Biochemist: The target is a response regulator from Alphaproteobacteria, possibly just one domain of it, and the binder is a nanobody.

Target sequence: MGNQNKILLVEDDAIIAMDLEMSLSDLGWEVMGPAPTADQAFDLIKSGLPDVAILDFNIRGGTSEQLAIALMEASVPVLFLSGDSSATDIDSLKECRVLAKPVSMDMISAALTEALGTLS

Starting nanobody: QVQLQESGGGLVQAGGSLRLSCAASGNIFSRYASGWYRQAPGKEREFVAAINRGDGTNYADSVKGRFTISRDNAKNTVYLQMNSLKPEDTAVYYCASADPIYWGQGTQVTVSS

Computed backbone of the complex, before any changes:
Amino acid sequence: MGNQNKILLVEDDAIIAMDLEMSLSDLGWEVMGPAPTADQAFDLIKSGLPDVAILDFNIRGGTSEQLAIALMEASVPVLFLSGDSSATDIDSLKECRVLAKPVSMDMISAALTEALGTLS
Amino acid sequence: QVQLQESGGGLVQAGGSLRLSCAASGNIFSRYASGWYRQAPGKEREFVAAINRGDGTNYADSVKGRFTISRDNAKNTVYLQMNSLKPEDTAVYYCASADPIYWGQGTQVTVSS
Repeated sequence: MGNQNKILLVEDDAIIAMDLEMSLSDLGWEVMGPAPTADQAFDLIKSGLPDVAILDFNIRGGTSEQLAIALMEASVPVLFLSGDSSATDIDSLKECRVLAKPVSMDMISAALTEALGTLS
Repeated sequence: QVQLQESGGGLVQAGGSLRLSCAASGNIFSRYASGWYRQAPGKEREFVAAINRGDGTNYADSVKGRFTISRDNAKNTVYLQMNSLKPEDTAVYYCASADPIYWGQGTQVTVSS
């Protein structure tokens, strides 16, 4: 049992990704990524799983749905950031926490604590 | 509600320079990442440059070494210095900021051969 300190960040907006990466690093996270596509994220996790993932639901070329499913099957909690609530319509992902943009780092930190605290 | 206003676009000859400015109506650039995107006719909007609150920068490969992003926190302004301009740099340039994501109206840059 090691520290839970690795976080996968998937976001195709480079400015948002840069902002989140710095904020997460300030909170002590080791950021995997940021990855702008699901394919790049899949490549990253081949070398090791994150402890938790933050995914933008809509990304270039589609959604992060299949990546989220793969992570949850590997017991990695997933937090979605979305510009609207349509991401919650996916049955297999209804248990994932979705935070509507705009979101503060306080809200993200609370959601991450909740997601990691409910692992069973 | 924060507003972003771009200026400094125009027509310039290949090899020339322009400096774009983005003024914010609020104190956001000292707290959040910001930068520039561009969109040429018939193409998708693409990332150009970003700067975070710690002065870390990131550039698209197509502009590295030619463009420089900077920030003046006292003026709530972000700049894009564009040197060695090419016709391929012709686009509408949009200022953006991260929290929440805000976009300016865009400023046209046209580089003639």

Where is the site?

Structural biologist: It covers helical target residues A14, I15, I16, M18, D19, L20, M22, D26 and M105, plus loop residues D13, P102, V103 and S104. Numbering is sequential along each chain, with no antibody scheme. The structures and binding changes are all computed, and none is confirmed by measurement.

Biochemist: Call the best design so far the parent. Which binds more strongly, the parent or a mutant with A98Y in CDR3?

Structural biologist: The parent, by prediction. Its A98 rests against target D19, whereas the mutant cannot be placed reliably. The ring may be hard to accommodate in this version of the loop.

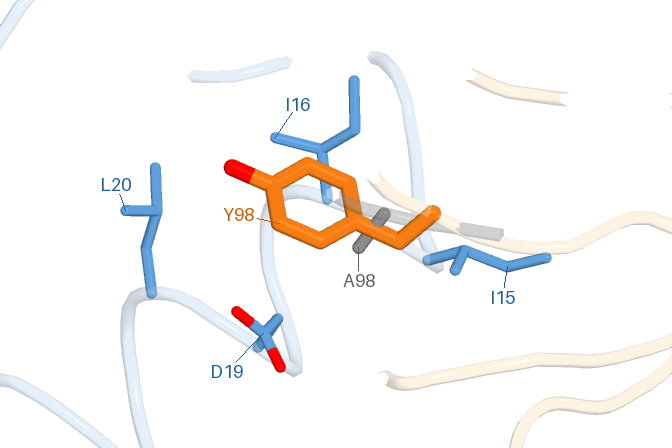
Binder A98Y near target I15, I16, D19 and L20, with the old side chain gray, the new one orange and target residues blue. The close-ups each come from a single predicted structure, whose polar contacts are dashed; only those that persist from model to model count as bonds in the text.

Biochemist: Is D99L, next along CDR3, enhancing, neutral or detrimental?

Structural biologist: Neutral, as modelled. D99 only grazes target P102 and V103. Leucine meets target L20, and binder F47 picks up I15, but these hydrophobic contacts bring no clear advantage. The parent stays.

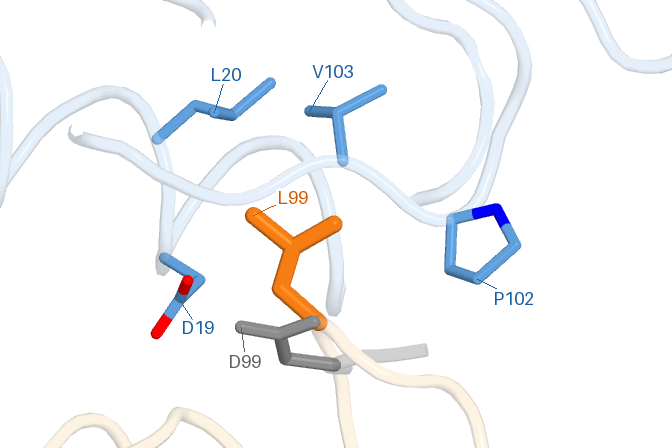
Binder D99L with target D19, L20, P102 and V103.

Biochemist: Should P100L, also in CDR3, keep, gain or lose binding?

Structural biologist: It is predicted to gain, and becomes the parent. Proline lies against target P102, while leucine finds no consistent partner, so the contacts don't explain the gain. Removing proline's backbone constraint may let the loop settle differently.

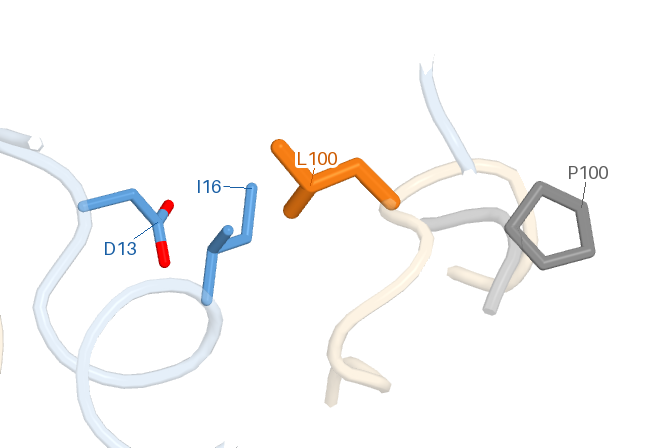
Binder P100L near target D13 and I16, with the old binder laid onto the new pose.

Biochemist: How does S34P+G54L, in CDR1 and CDR2, rank against that parent?

Structural biologist: Its predicted binding is far weaker. S34 only brushes target I15, and G54 brushes M22, but the mutant has no dependable placement. Either proline or the loss of glycine could strain the backbone; their effects can't be separated.

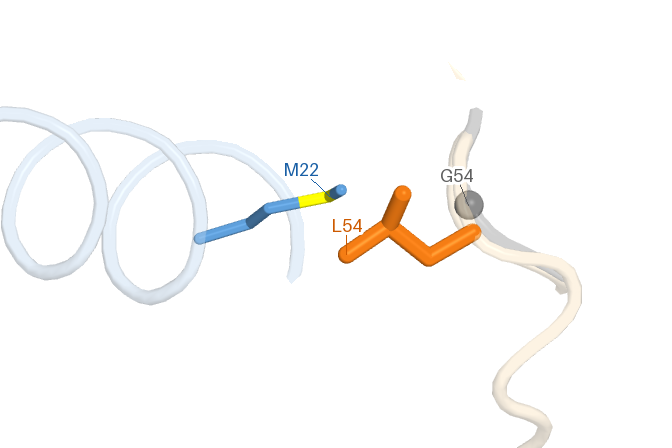
Binder G54L near target M22, with the mutant laid onto the earlier design's pose.

Biochemist: How would you classify A50S in CDR2?

Structural biologist: Detrimental in the prediction. Alanine's methyl group sits against target I15, and with serine the binding mode is uncertain. A hydroxyl probably suits that hydrophobic surface poorly.

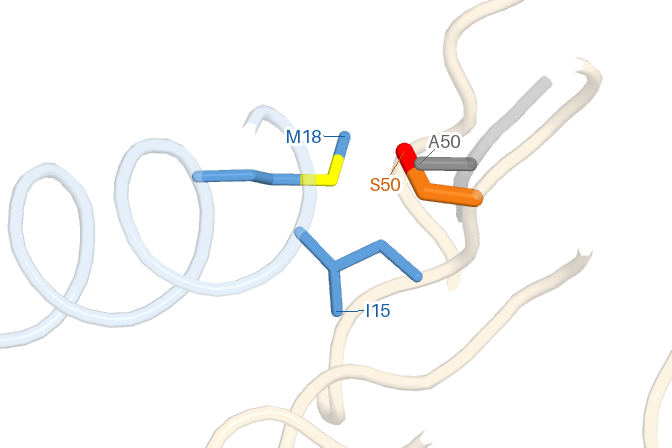
Binder A50S with target I15 and M18.

Biochemist: Does R53E in CDR2 keep, gain or lose binding?

Structural biologist: It is expected to lose a great deal. R53 leans on target M22 and forms a salt bridge with D26. The mutant yields no trustworthy arrangement, plausibly because glutamate turns that attraction into repulsion.

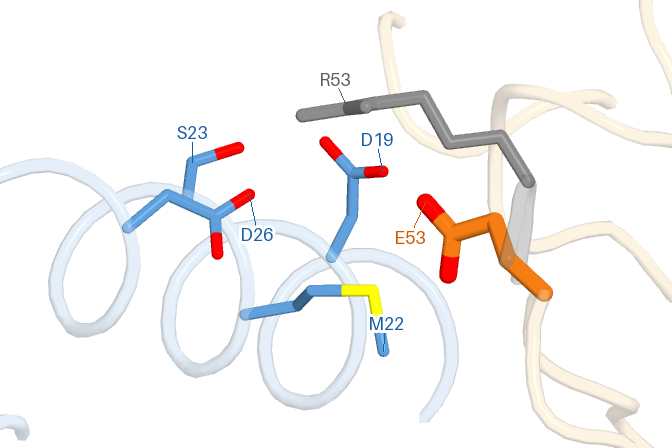
Binder R53E with target D19, M22, S23 and D26.

Biochemist: Which is stronger, the parent or N52I+G54F, both in CDR2?

Structural biologist: The parent, by a wide computed margin. N52 fits against target M18 and M22, with G54 at the fringe of M22. The mutant's position is unresolved. Hydrophobic groups might seem suited to methionines, but either substitution could distort this loop.

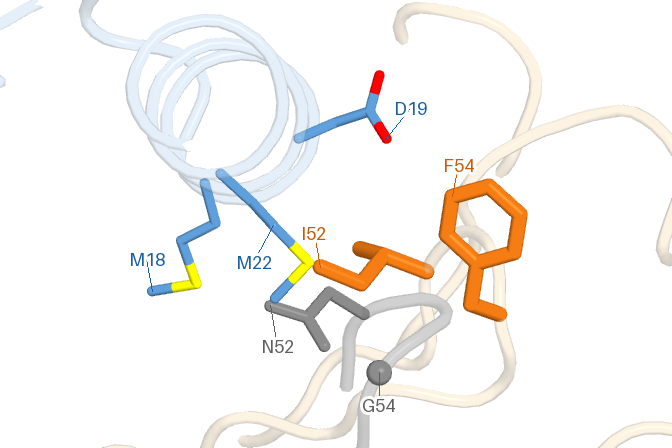
Binder N52I+G54F with target M18, D19 and M22.

Biochemist: What is the effect of D99L now that the parent carries L100?

Structural biologist: Enhancing, as predicted, and it is carried forward. D99 merely skims target P102. L99 nestles among I16, D19, L20 and S104, and forms a backbone hydrogen bond to D19. Binder A33 and A98 give up packing against D19, Y32 takes it up, and A33 gains I15 and M18. The same mutation looked neutral beside P100, so proline probably kept leucine from settling here.

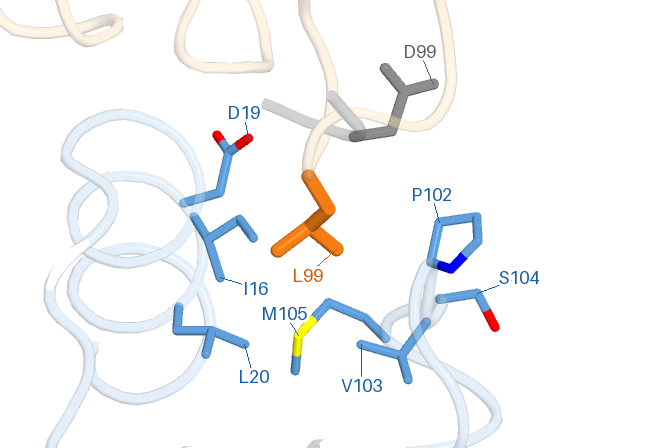
Binder D99L with target I16, D19, L20, P102, V103, S104 and M105.

Biochemist: Would T57L+A98Y, in CDR2 and CDR3, keep, gain or lose binding?

Structural biologist: The prediction is a gain, making this the parent. Binder residue 57 hardly reaches target M18 either way. A98 only grazes I15 and D19, whereas Y98 forms a backbone hydrogen bond to D19 and a hydrogen bond to the M105 backbone. Binder Y32 lets go of D19. The remodelled CDR3 may now accommodate tyrosine, though neither mutation can be credited alone.

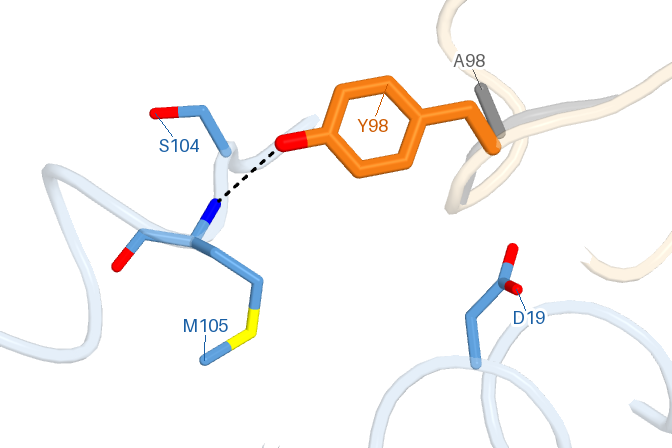
Binder A98Y with target D19, S104 and M105.

Biochemist: Rank R53V against the parent.

Structural biologist: The parent is predicted to bind more strongly. Valine keeps the contact with target M22 but cannot form the D26 salt bridge. The setback is smaller than with glutamate, which fits losing an attraction without adding a repulsion.

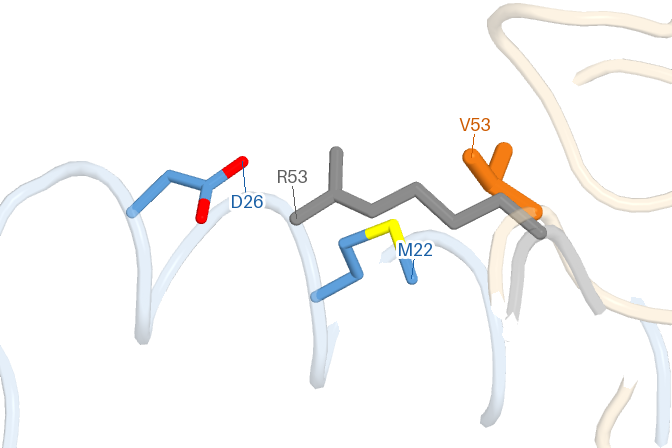
Binder R53V with target M22 and D26.

Biochemist: Is L57N+L100W enhancing, neutral or detrimental?

Structural biologist: Strongly detrimental, as computed. In this parent, L100 is seated against target D13, I15 and I16, while L57 is marginal to M18. No convincing complex emerges for the mutant. Tryptophan may be too large, but asparagine could contribute too.

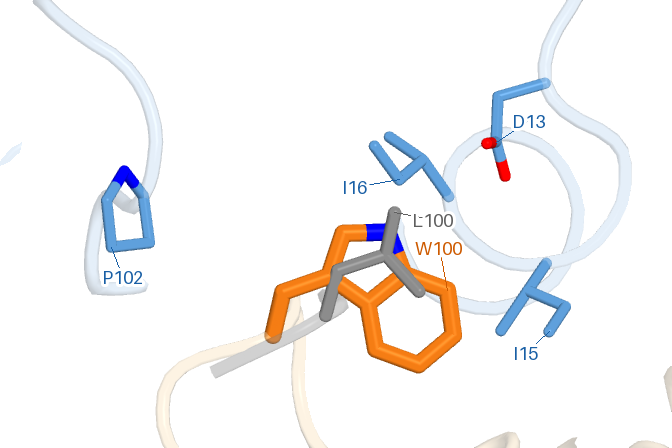
Binder L100W with target D13, I15, I16 and P102.

Biochemist: Does I51S+R53M, both in CDR2, keep, gain or lose binding?

Structural biologist: It is predicted to lose. Binder residue 51 stays at the edge of target M18. M53 retains M22 but loses the D26 salt bridge, and binder I101 gains a contact with V103. The echo of R53V points to the missing charge, although I51S may also matter.

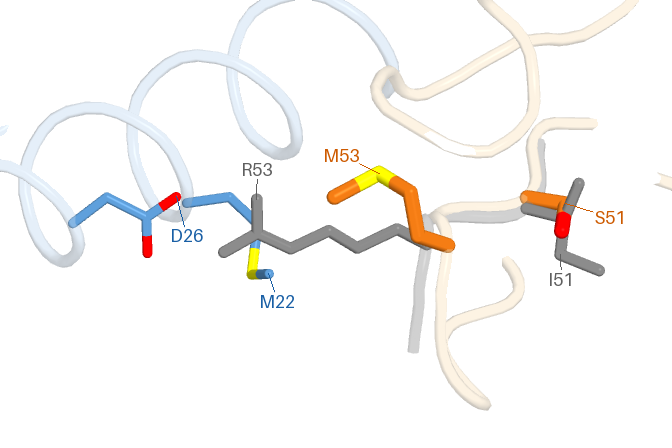
Binder I51S+R53M with target M22 and D26.

Biochemist: Which binds more strongly, N52L or the parent?

Structural biologist: The parent, by far, in the models. Asparagine touches target M18 and M22, leucine only M18. Binder Y32 regains D19, but A50 loses M18, R53 loses its salt bridge, and Y98 loses its bond to M105. That spread suggests asparagine helps position the wider interface.

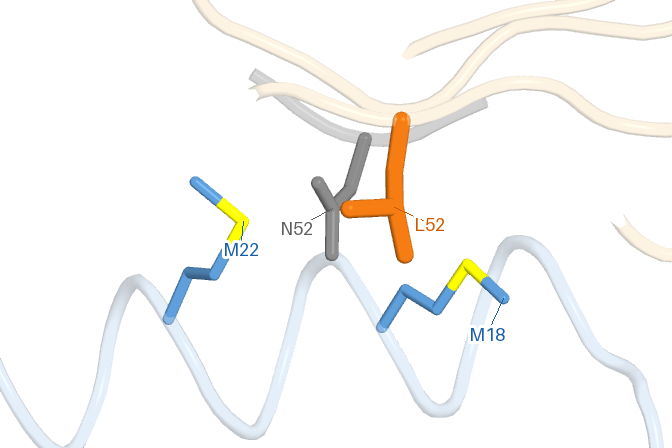
Binder N52L with target M18 and M22.

Biochemist: How do you classify A33M+L57M, in CDR1 and CDR2?

Structural biologist: As highly detrimental to predicted binding. A33 is tucked against target I15 and M18, with a backbone hydrogen bond to D19, while L57 is peripheral. The mutant has no reliable fit. Crowding at 33 is plausible, though this pair doesn't isolate it.

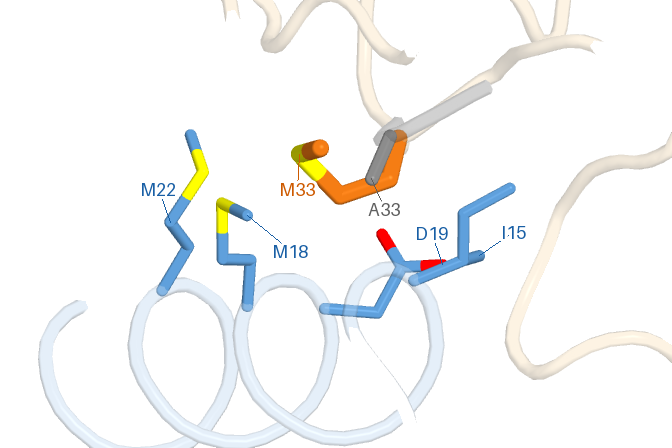
Binder A33M with target I15, M18, D19 and M22.

Biochemist: Should N58V in CDR2 keep, gain or lose binding?

Structural biologist: It is expected to keep it. Asparagine contacts target A14, and valine adds M18 without evident benefit. The position seems tolerant, and the parent retains N58.

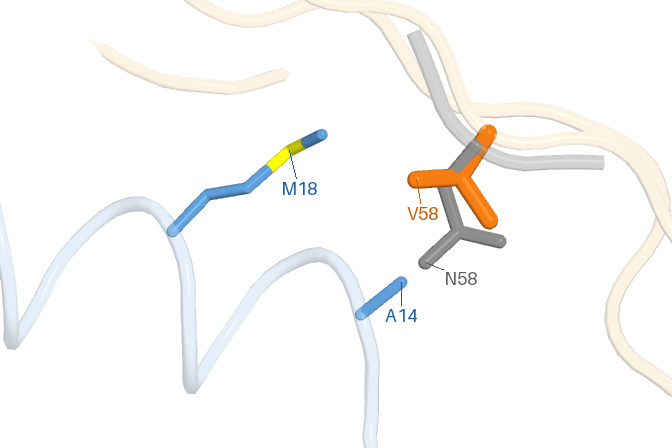
Binder N58V with target A14 and M18.

Biochemist: How does L57V+L99S rank against the parent?

Structural biologist: The parent has the stronger predicted binding. Binder residue 57 remains marginal to target M18. Serine keeps the backbone bond to D19 and adds another hydrogen bond to it, but gives up leucine's packing with I16, D19, L20, S104 and M105. Binder Y32 regains D19, while Y98 loses its bonds to D19 and M105. Lost hydrophobic burial is the likely cost, though L57V may share the blame.

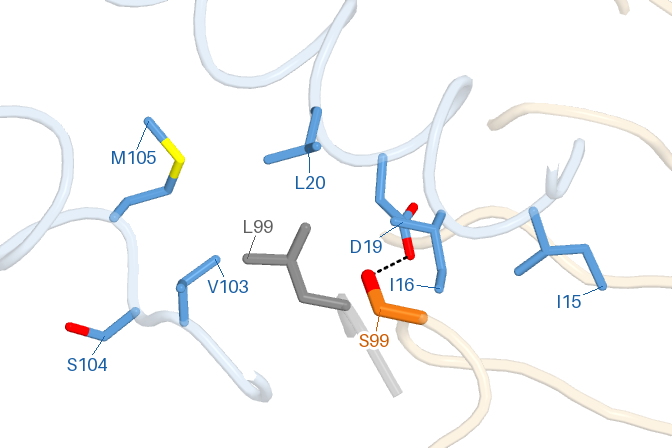
Binder L99S with target I15, I16, D19, L20, V103, S104 and M105.

Biochemist: And is L99E enhancing, neutral or detrimental?

Structural biologist: Severely detrimental, by prediction. Glutamate keeps the backbone bond to target D19, touches D19 and P102, and hydrogen-bonds to the V103 backbone. But it abandons I16, L20, S104 and M105 and puts a negative charge beside D19. Binder Y98 trades its hydrogen bonds for contact with P102, I101 loses S104, and Y32 regains D19. Repulsion probably compounds the lost packing.

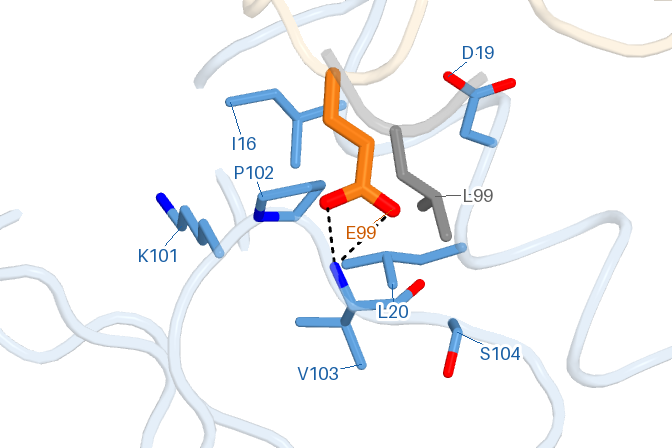
Binder L99E with target I16, D19, L20, K101, P102, V103 and S104.

Biochemist: Which design is best overall?

Structural biologist: The one carrying T57L+A98Y+D99L+P100L. Its predicted binding is far stronger than the starting nanobody's, and its modelled interface is moderately confident.

Final sequence: QVQLQESGGGLVQAGGSLRLSCAASGNIFSRYASGWYRQAPGKEREFVAAINRGDGLNYADSVKGRFTISRDNAKNTVYLQMNSLKPEDTAVYYCASYLLIYWGQGTQVTVSS

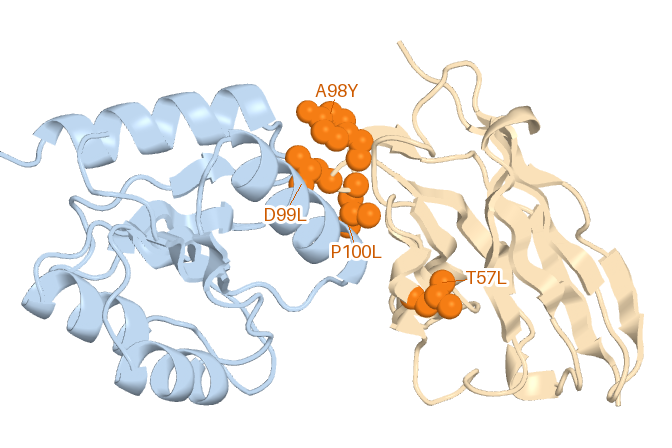
The final complex, with the target pale blue, the binder pale orange and side chains that differ from the start as orange spheres.

Biochemist: What does this target want from a binder?

Structural biologist: In CDR3, the predictions favor leucine at 99, against target I16, L20 and M105, and leucine at 100, against I15 and I16. Y98 adds hydrogen bonds to D19 and M105, though its benefit is seen only together with L57. Context matters, since neither L99 nor Y98 helps in the starting loop.

Elsewhere they favor small A50, and probably A33, against target I15 and M18, asparagine at 52 against the methionines, and positively charged R53 opposite D26. Framework Y37 hydrogen-bonds to target D13 and touches I15, and F47 covers A14, though neither is varied here. Binder position 58 accepts asparagine or valine.

The predictions argue against acidic side chains facing target D19 or D26, a polar group at binder position 50, leucine at 52 and proline at 100. Bulky replacements at 33, 54 and 100 are also suspect, though those appear only in paired mutations.